# Antibody Fv variants against Peptidase M4

The target is Peptidase M4 from Burkholderiales, possibly a single domain of it: MKILRLLLMSVLLASAAGGLRADDDDQHDRARAAMAAGQIKPLGEILYQVEQRYMGRVVKTELERDNEIWIYELKLLPPNGRVYKLKINAQTGRIIGSKGQVQEKR

The starting Fv, with each chain numbered sequentially: VH: QVQLVQSGAEVKKPGASVKVSCKASGYLSFKDTINWVRQAPGQGLEWMGDILMDAGITQYDKKFQGRVTMTRDTSISTAYMELSRLRSDDTAVYYCARGNEGSPSSVGFDVWGQGTTVTVSS VL: DIQMTQSPSFLSASVGDRVTITCRASQGINKYLAWYQQKPEKAPKRLIYAASKLASGVPSRFSGSGSGTEFTLTISSLQPEDFATYYCQQLYSVTLTFGQGTKLEIK

Co-folded model of the target and the binder:
Amino acid sequence: MKILRLLLMSVLLASAAGGLRADDDDQHDRARAAMAAGQIKPLGEILYQVEQRYMGRVVKTELERDNEIWIYELKLLPPNGRVYKLKINAQTGRIIGSKGQVQEKR
Amino acid sequence: QVQLVQSGAEVKKPGASVKVSCKASGYLSFKDTINWVRQAPGQGLEWMGDILMDAGITQYDKKFQGRVTMTRDTSISTAYMELSRLRSDDTAVYYCARGNEGSPSSVGFDVWGQGTTVTVSS
Amino acid sequence: DIQMTQSPSFLSASVGDRVTITCRASQGINKYLAWYQQKPEKAPKRLIYAASKLASGVPSRFSGSGSGTEFTLTISSLQPEDFATYYCQQLYSVTLTFGQGTKLEIK
């Protein structure tokens, strides 16, 4: 039965950031609408482009909203184990930020 | 209020490299990019690539991949474009231009440098 | 790559005329399009962004419209200082592309 896991995750996020919980629900609905309308590039397209250029496997993906733009945040695990993140404008597919040591393929 | 000031004209021989600088006056925000665009005599605008000024992340047009290197020095708010293995058809005016990836729709290039003429002749 | 095709490539018109320049994308680009004006020997100047938003300091006789694959730049009443070449640019993909340009001469 998976209901309890889902409720605990929801309650934890809401209690950690109450206003953020309300934002998460609206954000989820807006993300679904944007994807359905073709306003956000499909994650698969983003992953393909990223994996052609950057070292490592994408081990985690998140879709965020920041300052009215949708952002894919990708966590990459390269062979040397030094995890890094890329922030990508979900509407354009362009990289707009990073965290850690970015490792490009040659 | 931001201005982009580029380095002076260059005359080069085929096979050489050129490095053009683009200094920003004023503040560049976290998501500002410096884009490089060239224009051959009598021709249109050609995007070469960009650099995200804060993180140093670059994107290059496929046509220039392997010959172009874009860098920056954040301490002096300056971007650089180096083009190697020059040929005569690289003769052009090279512009730097500010972009920003932090808006809901890309806003294009709102500030342009004055241009740097690079002449490649044997 | 997304190709941007402008029409016409060359246009001659009189002061006071209404002028329309068209830009067509080879695939849908939503509203991720900008228009630039370039005068001889000068850097380009942004006129329009997000297909229809007027850039700061640009006269209100300039307007943009369109979405998807077809876009227009309109000058409602042509002025002598509007002699220039006009470029559209898509900002939808990771590789940015310009149209080939429209040279506007004033009679």

All structures and binding outcomes here are predictions, with no measurements behind them.

Round 1. VL Y92→Q is expected to bind about as well as the starting design, which stays in place. The tyrosine rests against target K41, whereas the glutamine hydrogen-bonds to that lysine through its backbone, apparently an even trade.

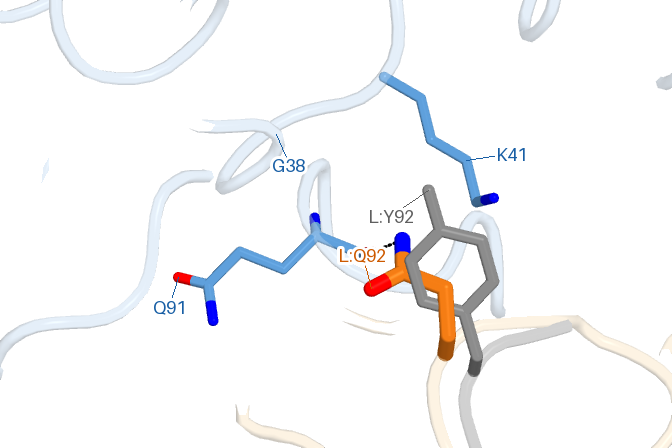
VL Y92→Q, with the old side chain gray, the new one orange and target G38, K41 and Q91 blue. In every panel, a dashed line is a polar contact in that particular model; only those that persist from model to model count as bonds in the text.

Round 2. VH I57→S is expected to give a much weaker binder and is dropped. This CDR-H2 isoleucine lies against target I95, and with serine the complex cannot be modelled reliably. A small hydroxyl side chain probably cannot replace that hydrophobic contact.

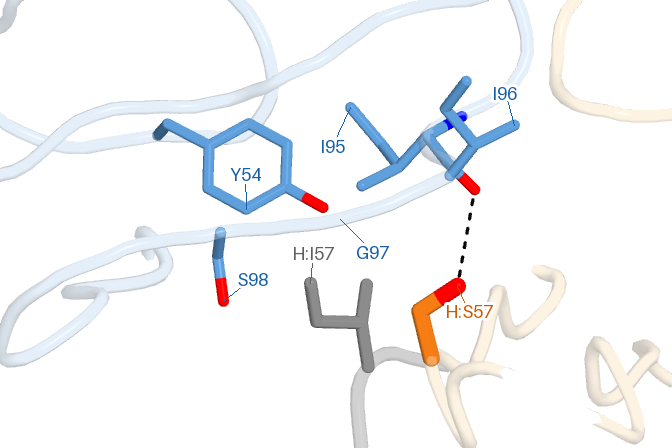
VH I57→S beside target Y54 and I95 through S98.

Round 3. VH F30→L leaves predicted binding essentially unchanged and is not kept. Neither residue makes a lasting target contact from CDR-H1. Elsewhere, VH I57 reaches target V102, while VH P104 loses its backbone hydrogen bond to target Q91.

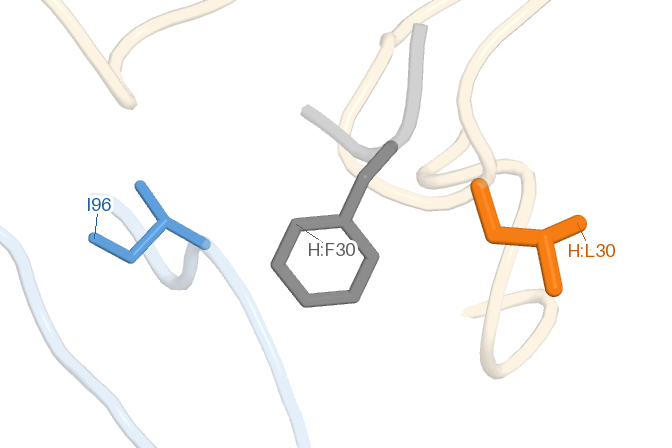
VH F30→L with target I96.

Round 4. With VL L91→P, the expected binder is neither stronger nor weaker, so leucine stays. It has no stable target contact, and proline only grazes target T92. The bond from VH P104 to target Q91 again disappears at little apparent cost.

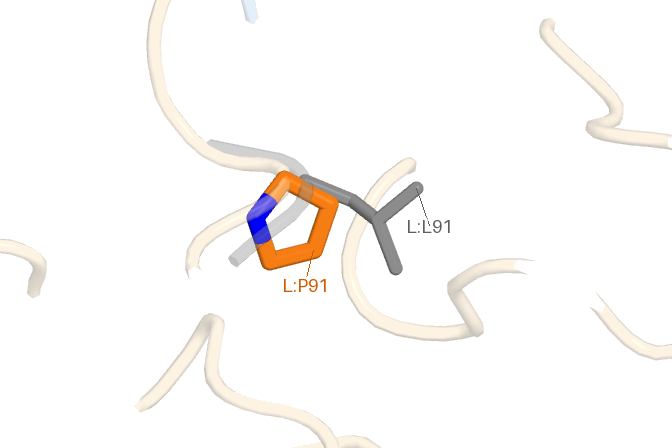
VL L91→P, with no target residue near enough to draw.

Round 5. VL Y92→R is expected to make a stronger binder, which becomes the best design so far. Where tyrosine leans on target K41, the CDR-L3 arginine hydrogen-bonds to the backbone of target G38, Q39 and Q91. Its long side chain carries several donors, well suited to carbonyls on two separate loops. Those bonds seem to outweigh both the nearby positive charge of K41 and the loss of the VH P104 bond to target Q91.

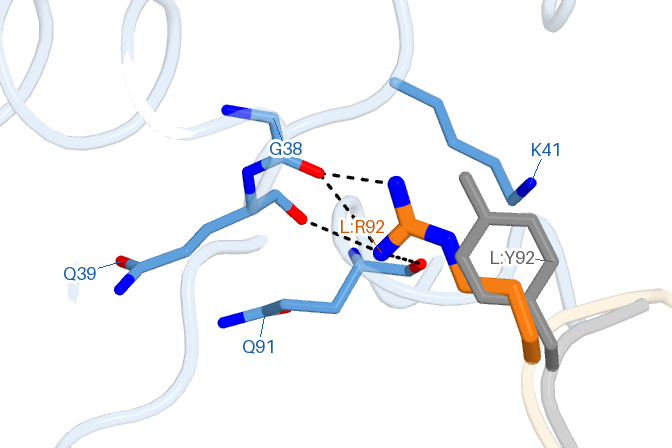
VL Y92→R among target G38, Q39, K41 and Q91.

Round 6. VH G102→F / VL S93→E is predicted to bind about as well as the best design so far, and neither edit is kept. The CDR-H3 glycine's backbone hydrogen bond to target N67 gives way to phenylalanine packing against target I71 and I96. VL position 93 only brushes target T92 and R94 either way. The edits could each be neutral, or they could cancel.

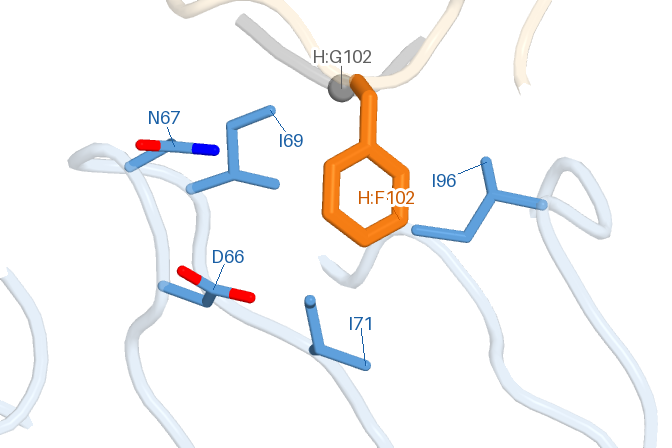
VH G102→F near target D66, N67, I69, I71 and I96.

Round 7. A much weaker binder is expected from VH I57→W, so isoleucine stays. Tryptophan extends the contact from target I95 to I96, G97, S98 and V102, but VL R92 loses all three of its hydrogen bonds to the target backbone. Accommodating the bulky ring may shift the Fv enough to pull that arginine off its site.

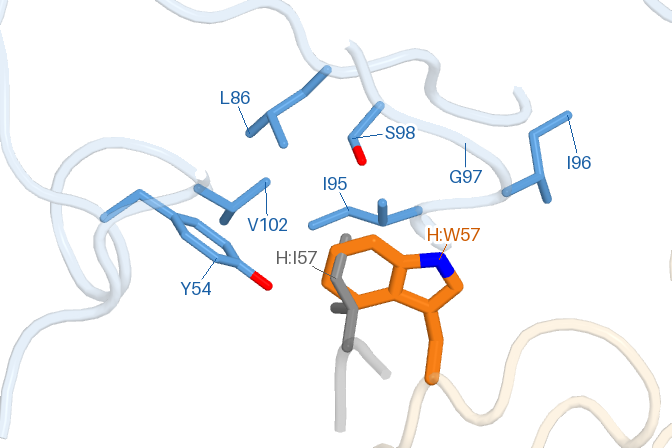
VH I57→W against target Y54, L86, I95 through S98, and V102.

Round 8. The VH Q59→W / VH E101→F variant is expected to be a far weaker binder and is set aside. Beforehand, VH Q59 skims target R53, R94 and I95, while VH E101 forms a salt bridge with R94 and lies against R94 and I96. No reliable complex emerges afterwards. Removing the acid is a plausible cause, though the tryptophan may also contribute.

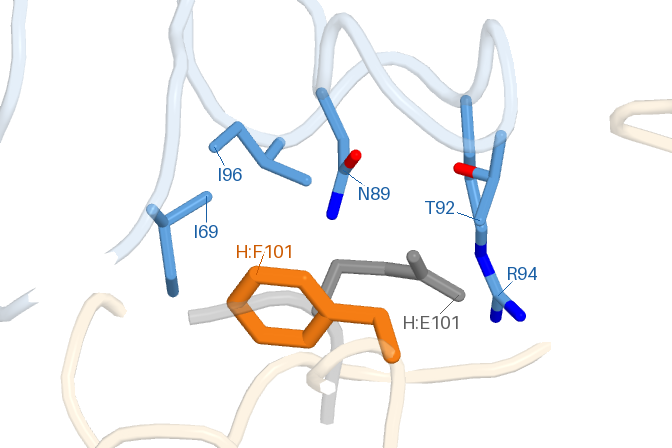
VH E101→F with target I69, N89, T92, R94 and I96.

Round 9. VH E101→M yields what is expected to be a weaker binder, and glutamate is retained. Methionine still touches target R94 and adds a backbone hydrogen bond to target N89, but the salt bridge and the contact with target I96 are gone. This suggests that packing against the arginine is not enough without the complementary charge.

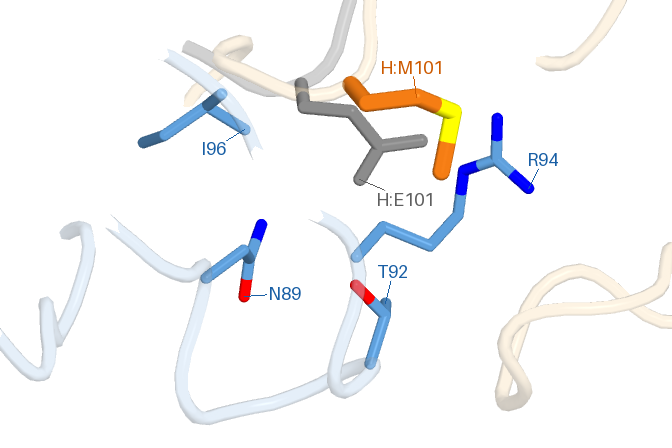
VH E101→M beside target N89, T92, R94 and I96.

Round 10. VH L52→K / VL R92→Q is expected to produce a much weaker binder and is rejected. Leucine's contact with target I96 is replaced by a lysine that hydrogen-bonds to the target I95 backbone but brings positive charge close to target R94. Glutamine exchanges the three bonds of VL R92 for one backbone bond to target K41, and VH T58 loses a hydrogen bond to target R53. Either edit could be costly.

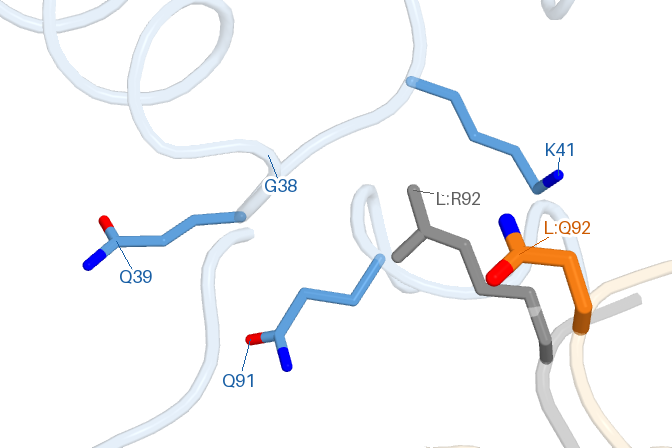
VL R92→Q among target G38, Q39, K41 and Q91.

Round 11. With VH F30→K / VH S105→Y, the Fv is expected to be a stronger binder, and both edits carry forward. Neither position holds a steady contact with the target before or after. VH P104 gains packing against target E68, while VL R92 loses its bond to target Q39. These contacts do not explain the gain or show which edit matters.

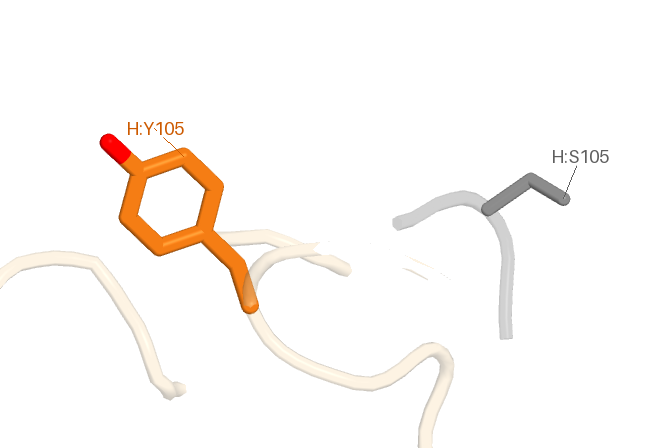
VH S105→Y, with the old binder laid onto the new pose and no target residue near enough to draw.

Round 12. VH I57→T / VH T58→I is expected to leave a much weaker binder, so both are discarded. VH T57 still touches target I95, though with less hydrocarbon surface. VH I58 keeps the backbone hydrogen bond to R53, on a target helix, but loses the threonine's side-chain bond. The swap plausibly gives both target residues a less suitable partner.

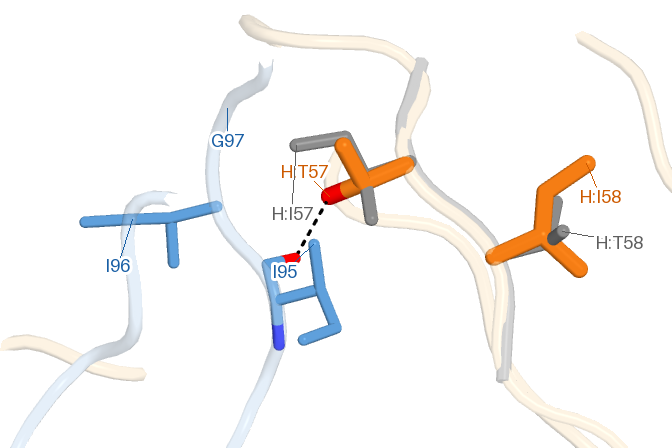
VH I57→T / VH T58→I near target I95, I96 and G97, with the old binder laid onto the new pose.

Round 13. For VH G102→N, the prediction is a weaker binder, and glycine remains. The backbone hydrogen bond to target N67 is lost, and asparagine scarcely reaches target I69. Unlike the phenylalanine of round 6, it seems to offer no packing in compensation.

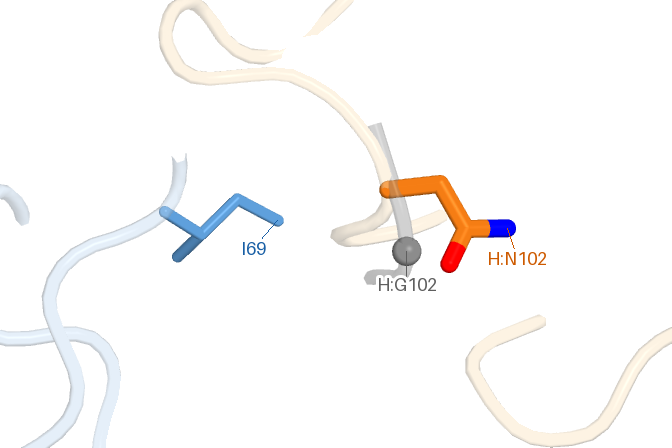
VH G102→N beside target I69.

Round 14. VL V94→D is expected to make the Fv a far weaker binder and is not adopted. The backbone hydrogen bond to target R94 survives, but valine's packing against target G93 and R94 does not. Aspartate forms no salt bridge with the arginine, so it probably pays for shedding water and gets little back.

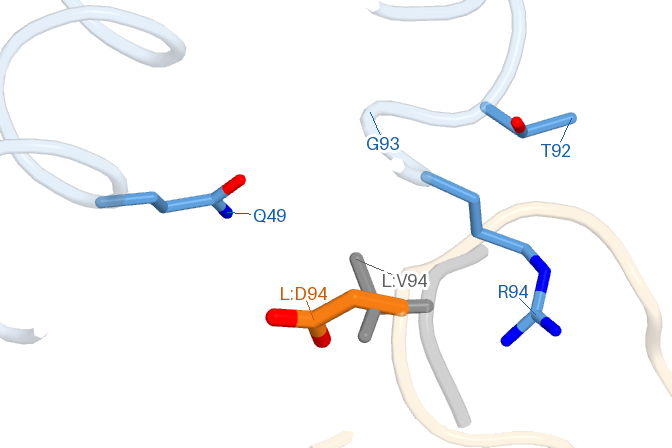
VL V94→D with target Q49, T92, G93 and R94.

Round 15. VH Q59→I / VL L96→F is expected to give a weaker binder and goes no further. VH position 59 moves its packing from target R94 to R53, while VL position 96 stays against R94. Despite new VH contacts with target N89 and I96, VL Y32 and VL R92 both lose hydrogen bonds to target Q91. That loosening may explain the result, but it cannot be assigned to one edit.

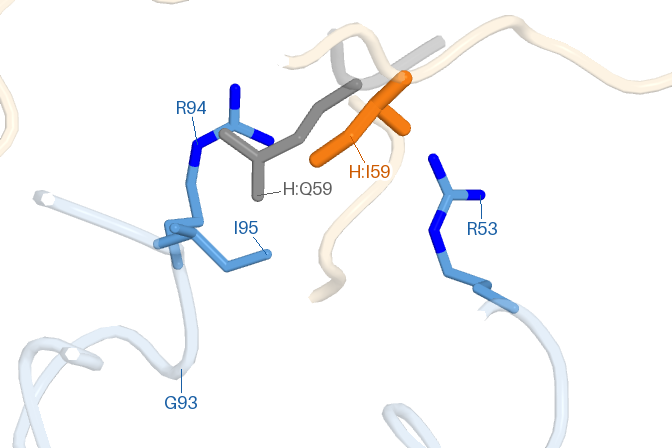
VH Q59→I near target R53, G93, R94 and I95.

Round 16. From VH L52→T / VH G102→R, a much weaker binder is expected, and the best design so far stands. Leucine sits against target I96, whereas the shorter threonine only grazes I95 and I96. Arginine gives up glycine's bond to target N67 for glancing contact with target E68 and I69. New hydrogen bonds from VH E101 and VL N30 apparently cannot cover these losses.

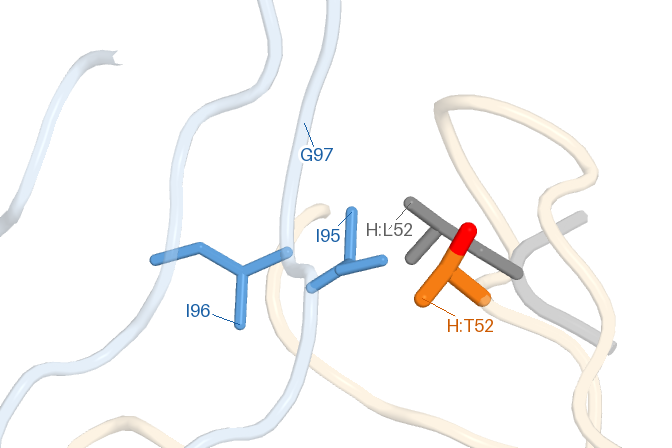
VH L52→T beside target I95, I96 and G97.

Round 17. VH P104→L / VL Y32→H is expected to yield a stronger binder, and both edits are kept. Proline touches target E68, while leucine lies against target Q39 and Q91. Histidine gives up the tyrosine's hydrogen bond to target Q91 and most of its contact with T92. Elsewhere, VH K31, I57 and E101 gain contacts with target I69, G97 and N89, respectively. Better seating of VH is a reasonable explanation, although neither edit is tested alone.

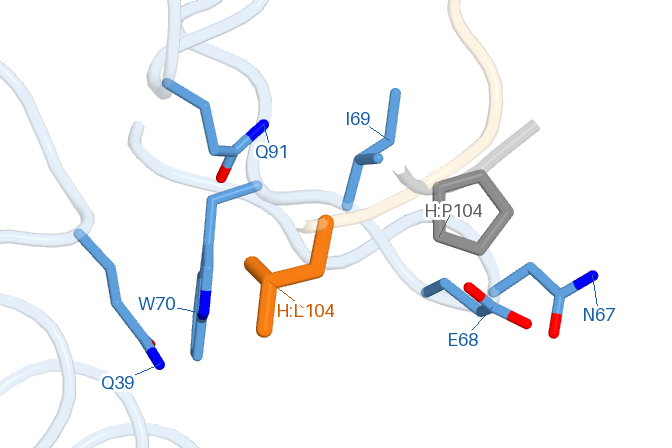
VH P104→L among target Q39, N67 through W70, and Q91.

The best design overall carries VH F30→K / VH P104→L / VH S105→Y / VL Y32→H / VL Y92→R, has a confidently modelled interface, and is expected to be a much stronger binder than the start: VH: QVQLVQSGAEVKKPGASVKVSCKASGYLSKKDTINWVRQAPGQGLEWMGDILMDAGITQYDKKFQGRVTMTRDTSISTAYMELSRLRSDDTAVYYCARGNEGSLYSVGFDVWGQGTTVTVSS VL: DIQMTQSPSFLSASVGDRVTITCRASQGINKHLAWYQQKPEKAPKRLIYAASKLASGVPSRFSGSGSGTEFTLTISSLQPEDFATYYCQQLRSVTLTFGQGTKLEIK

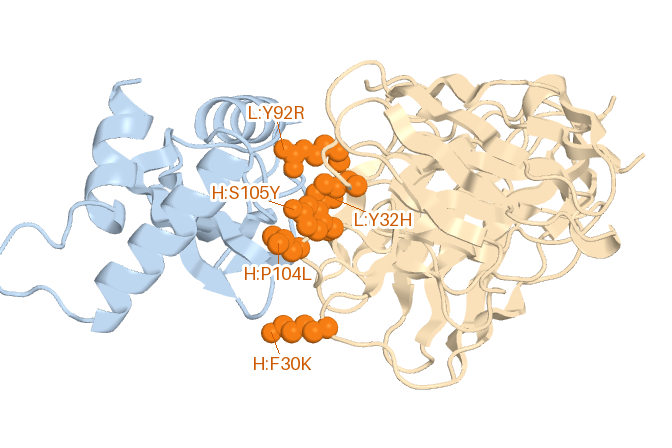
The final complex, with the target pale blue, the binder pale orange and side chains that differ from the start as orange spheres.

The predictions favor a binder built around target R94, I95 and I96. The arginine takes salt bridges from acids at VH 50 and 101, plus packing and a backbone hydrogen bond from valine at VL 94. The two isoleucines suit medium-sized aliphatic partners, leucine at VH 52 and isoleucine at VH 57. Around this core, the models favor arginine at VL 92 to bond with the backbone of target G38, Q39 and Q91, and retain threonine at VH 58 facing target R53. VH L104 and Y105 both meet target Q39 in the final complex, though each is supported only as part of a pair of edits.

The predictions argue against a small polar or very bulky residue at VH 57, a hydrophobic replacement for VH E101, aspartate at VL 94 and asparagine at VH 102. Polar or positive residues at VH 52 also look unfavorable, on paired evidence alone. Extra contact at one position is best judged by what it costs across the rest of the interface.